# Reading a nanobody interface, mutation by mutation

The starting design is a 125-residue nanobody set against a DNA-binding protein from Acidobacteriota, mainly through its CDR3 loop. All structures and outcomes here are computer predictions, untested in the laboratory.

Target: MNPAADWLKQAERDLAAASDSAANGHHEWAAFQAQQCAEKAVKALVQALHGTVLGHAITEILRGLPTSVPVPATLFDNAYELDKVYVMGCYRNEFASGWPADYFTEKTSRELFAHAKQVLEFCRSQIP

Starting nanobody: EVQLQASGGGFVQPGGSLRLSCAASGYISSIKVMGWFRQAPGKEREFVSAINWRDSDTTYYADSVKGRFTISRDNSKNTVYLQMNSLRAEDTATYYCAPSSLGVILPFEESYSYWGQGTQVTVSS

Numbering runs sequentially along each chain, not by an antibody scheme. In CDR3, G103 and I105 form backbone hydrogen bonds with the target's loop residues L54 and T52. Binder L102 and V104 rest against a target helix, while F108 and E110 meet the target loop at P66. From CDR2, N52 and T58 lean on target L54, and framework Y60 meets target H50.

Each round mutates the incumbent, the best binder so far.

## Round 1: V104T

Binder V104, in CDR3, sits against target V53, I61 and G64. What happens with threonine there?

Prediction: Binding is predicted to weaken, and no reliable pose emerges. Threonine is shaped like valine, but its hydroxyl probably suits this nonpolar patch poorly.

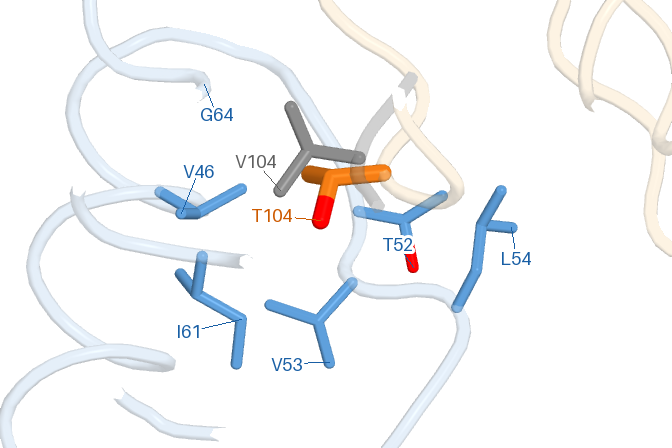
V104T overlaid on the incumbent's pose near target V53, I61 and G64, with the old side chain gray, the new one orange and target residues blue. Dashes in these pictures mark polar contacts in a single prediction; a bond that most other predictions lack is treated as absent in the text.

## Round 2: V104I

How does isoleucine fare in place of the same valine, against target V53, I61 and G64?

Prediction: It ranks lower, with its placement on the target uncertain. Isoleucine is nonpolar but one carbon larger, which suggests that space here is tight.

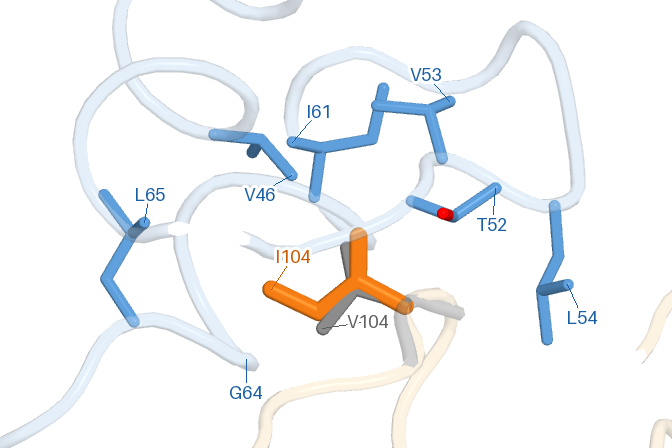
V104I near target V53, I61, G64 and L65.

## Round 3: E110Q

Binder E110, in CDR3, lies against target P66 and hydrogen-bonds to the backbone of T67. What does glutamine do?

Prediction: The mutation is computed to be unfavorable, leaving no dependable pose. A neutral amide may be a poorer hydrogen-bond acceptor here than the charged carboxylate.

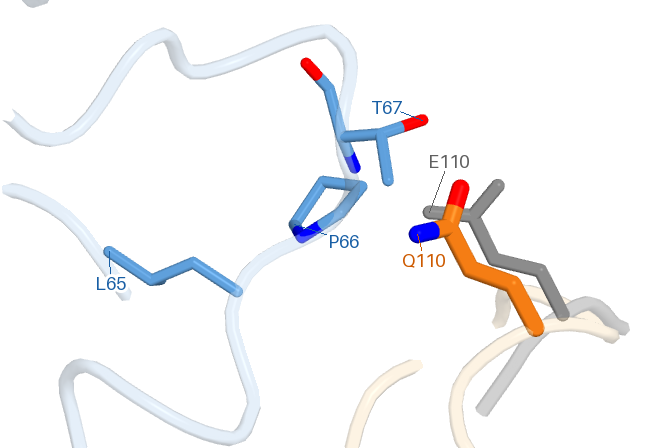
E110Q beside target L65, P66 and T67.

## Round 4: D57S

Binder D57, in CDR2, has no lasting contact with the target. Does serine make a difference?

Prediction: The variant ranks higher, and D57S is carried forward. The serine makes no lasting contact either, but binder L106 now rests on target L49. Any benefit is presumably indirect, and the contacts do not show how it arises.

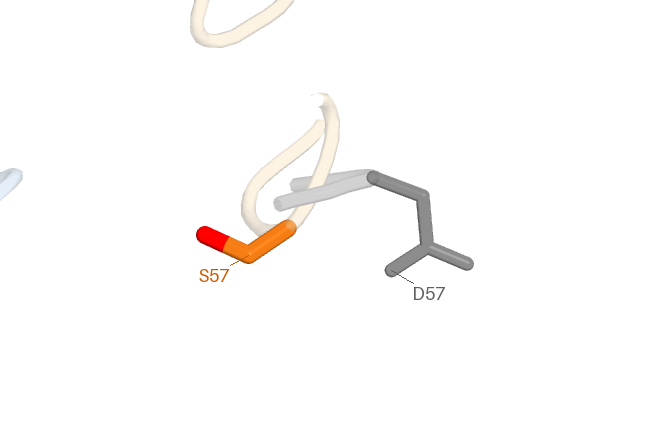
D57S, with no target residue close enough to draw.

## Round 5: R54N/G103Y

Binder R54, in CDR2, has no stable target contact, while G103 pairs its backbone with target L54. What follows from asparagine and tyrosine, respectively?

Prediction: Binding is predicted to strengthen greatly, and both mutations are kept. Binder N54 still lacks a stable contact, whereas Y103 keeps the backbone bond and adds packing against target E60.

Three contacts disappear: binder K32's salt bridge to target E60, binder T58 on target L54, and binder V104 on target V53. The ring's added surface may outweigh these losses, but neither mutation can take sole credit.

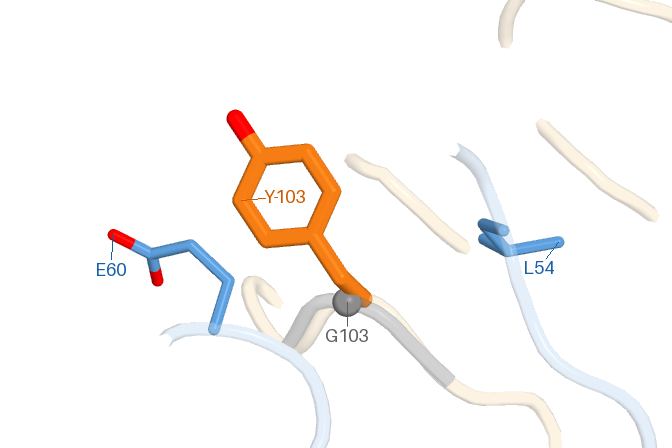
G103Y with target L54 and E60.

## Round 6: V104S

Binder V104 now contacts target I61 and G64. How does serine compare?

Prediction: By the model, this variant is less likely to bind. Serine only grazes target V46, T52, V53, L54 and I61. Together with the threonine and isoleucine results, this suggests that both valine's size and its nonpolar character matter.

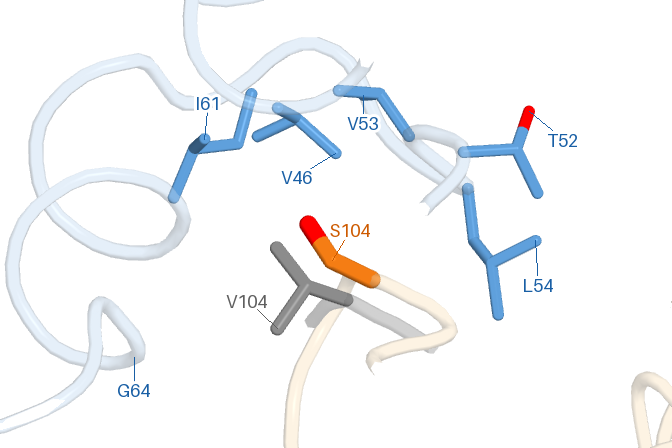
V104S among target V46, T52, V53, L54, I61 and G64.

## Round 7: E110V

Binder E110 touches target P66 and now hydrogen-bonds to both the backbone and the side chain of T67. What is the effect of valine?

Prediction: The design ranks far lower and has no trustworthy pose. Valine's side chain cannot hydrogen-bond, so an anchor at T67 is probably lost.

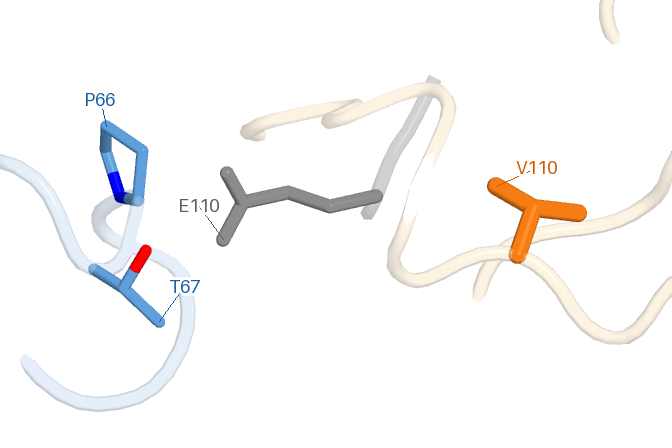
E110V overlaid on the incumbent's pose beside target P66 and T67.

## Round 8: K32W

Binder K32, in CDR1, only brushes target L54. What does tryptophan bring?

Prediction: It is computed to be strongly unfavorable, even though W32 does settle against target L54. The new contact does not explain the result; the bulky ring may disturb neighboring binder loops.

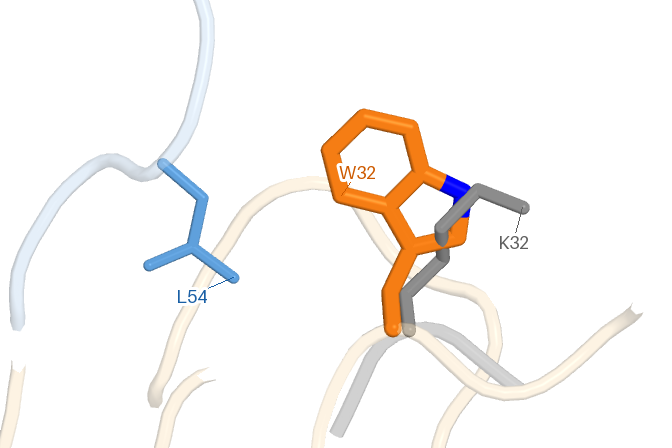
K32W next to target L54.

## Round 9: V104S/P107W

In CDR3, V104 meets target I61 and G64, and P107 rests on target H50. How do serine and tryptophan fare together at these positions?

Prediction: The pair is predicted to weaken binding sharply, and the pose becomes uncertain. V104S alone cost less, so P107W seems to add harm, perhaps by replacing a loop-stiffening proline with a bulky ring.

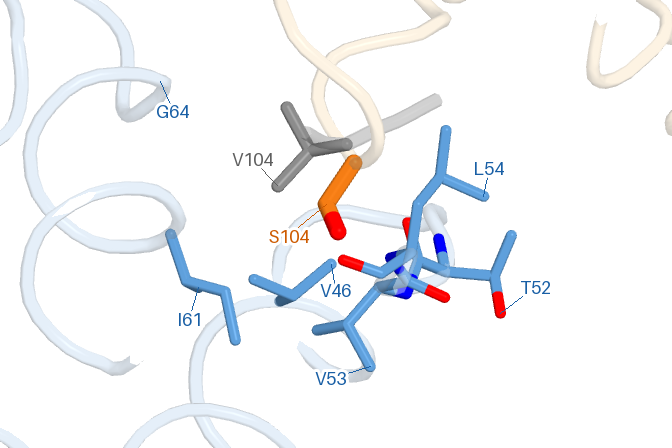
V104S overlaid on the incumbent's pose near target V53, I61 and G64.

## Round 10: L106V

Binder L106, in CDR3, lies against L49 on a target helix. What happens with valine?

Prediction: The model makes this design much less likely to bind. V106 loses the L49 contact and merely skims target V46, G51 and G64. It is probably too short to span the gap.

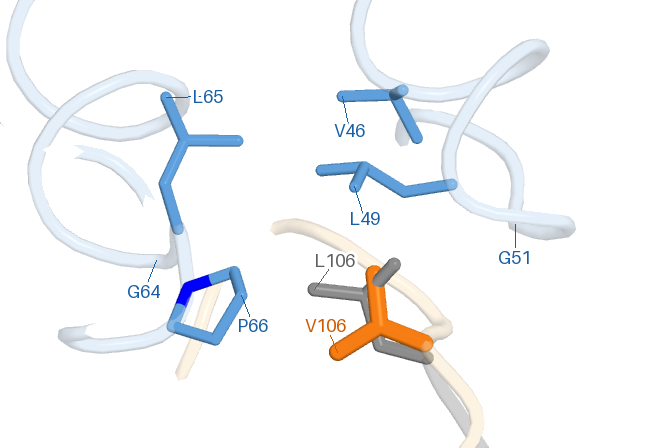
L106V near target V46, L49, G51 and G64.

## Round 11: N52I

Binder N52, in CDR2, leans on target L54. How does isoleucine do beside that leucine?

Prediction: It ranks far lower, and no convincing pose is found. A nonpolar neighbor is evidently no guarantee of a fit. Asparagine's shape or polarity may support the CDR2 loop, though the contacts leave this open.

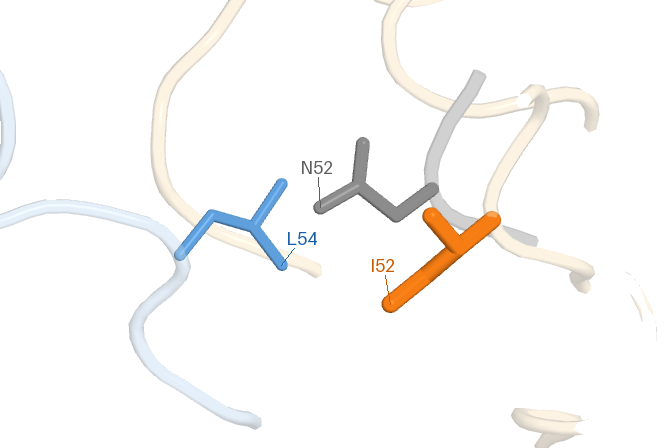
N52I beside target L54.

## Round 12: L106I/F108V

In CDR3, L106 touches target L49, and F108 covers target L49 and P66. What comes of isoleucine and valine, respectively?

Prediction: The combination is computed to be unfavorable. I106 keeps target L49 and adds L65, and binder E110 gains packing on target T67, but V108 holds no lasting contact. Losing the aromatic ring is a plausible cause, although the two mutations are not tested separately.

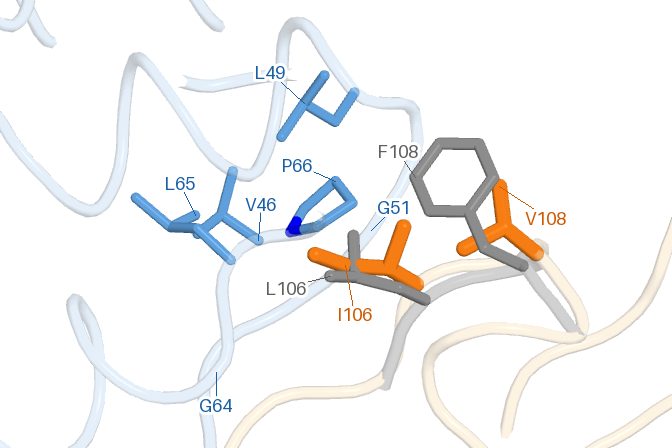
L106I/F108V near target L49, L65 and P66.

## Round 13: E110L

Binder E110 rests on target P66 and hydrogen-bonds to T67. How does leucine compare?

Prediction: Predicted binding weakens greatly, with no reliable placement. Leucine is closer to glutamate in size than valine is, yet both fare very poorly. With glutamine also ranking lower, the carboxylate appears to be what matters.

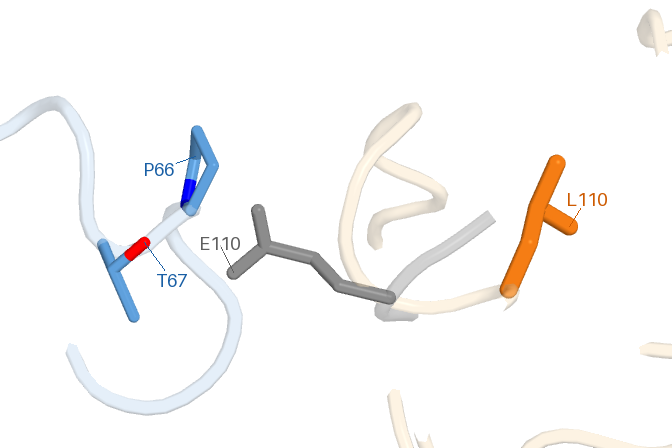
E110L overlaid on the incumbent's pose next to target P66 and T67.

## Round 14: Y103N

Binder Y103 forms a backbone bond with target L54 and lies against target E60. What does asparagine change?

Prediction: The variant ranks lower, although N103 retains both contacts. The ring may offer broader packing than a small amide. This supports a role for tyrosine in round 5, without revealing what R54N contributes.

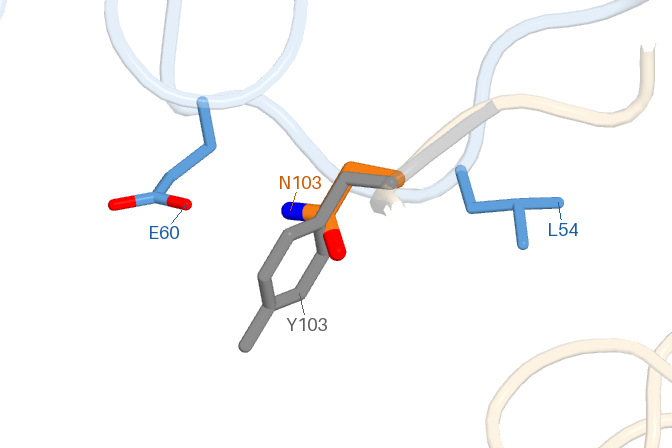
Y103N with target L54 and E60.

## Round 15: L102K

Binder L102, in CDR3, sits against G64 on a target helix. What is the effect of lysine?

Prediction: L102K is predicted to strengthen binding and joins the incumbent. K102 still rests on target G64, with no new salt bridge, so the contacts do not explain the gain. Its carbon chain may preserve the packing while its charged tip faces water.

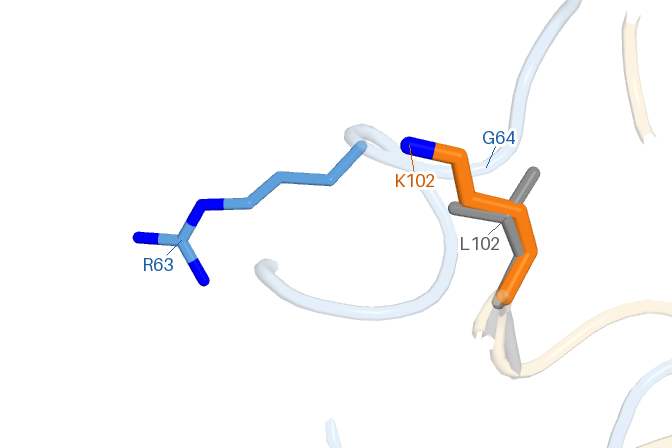
L102K near target R63 and G64.

## What this target wants from a binder

The best design carries R54N/D57S/L102K/G103Y. It ranks far higher than the start and has a confidently predicted interface, in which binder V104 again touches target V53.

Final nanobody: EVQLQASGGGFVQPGGSLRLSCAASGYISSIKVMGWFRQAPGKEREFVSAINWNDSSTTYYADSVKGRFTISRDNSKNTVYLQMNSLRAEDTATYYCAPSSKYVILPFEESYSYWGQGTQVTVSS

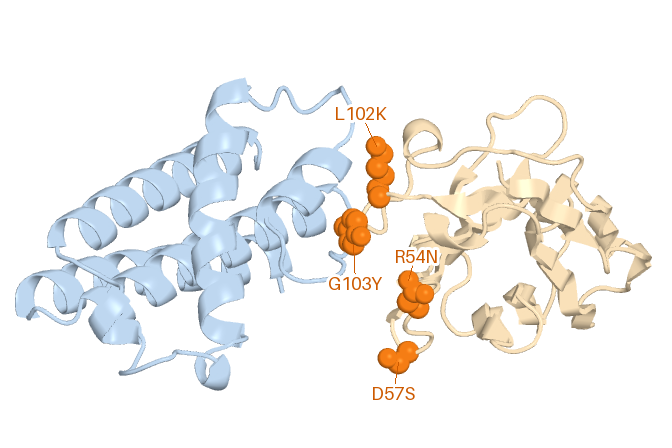
The whole final complex, with the target pale blue, the binder pale orange and side chains that differ from the start as orange spheres.

The predictions favor a CDR3 whose backbone pairs with target L54 and T52 through binder positions 103 and 105. Tyrosine is preferred over asparagine at 103, and lysine over leucine at 102. Position 104 favors valine against target V53, I61 and G64. At 106, leucine reaches target L49, and at 110, glutamate holds target T67. Binder P107 and F108 look worth keeping, though each is changed only alongside another mutation.

Outside CDR3, the predictions favor keeping binder N52 against target L54, with N54 and S57 away from direct contact. Binder I105 and Y60 contact the target in both the first and final designs but are never varied.

By the model, the changes to avoid are polar or larger side chains at binder position 104, shortening 106, removing the carboxylate at 110, isoleucine at 52 and tryptophan at 32.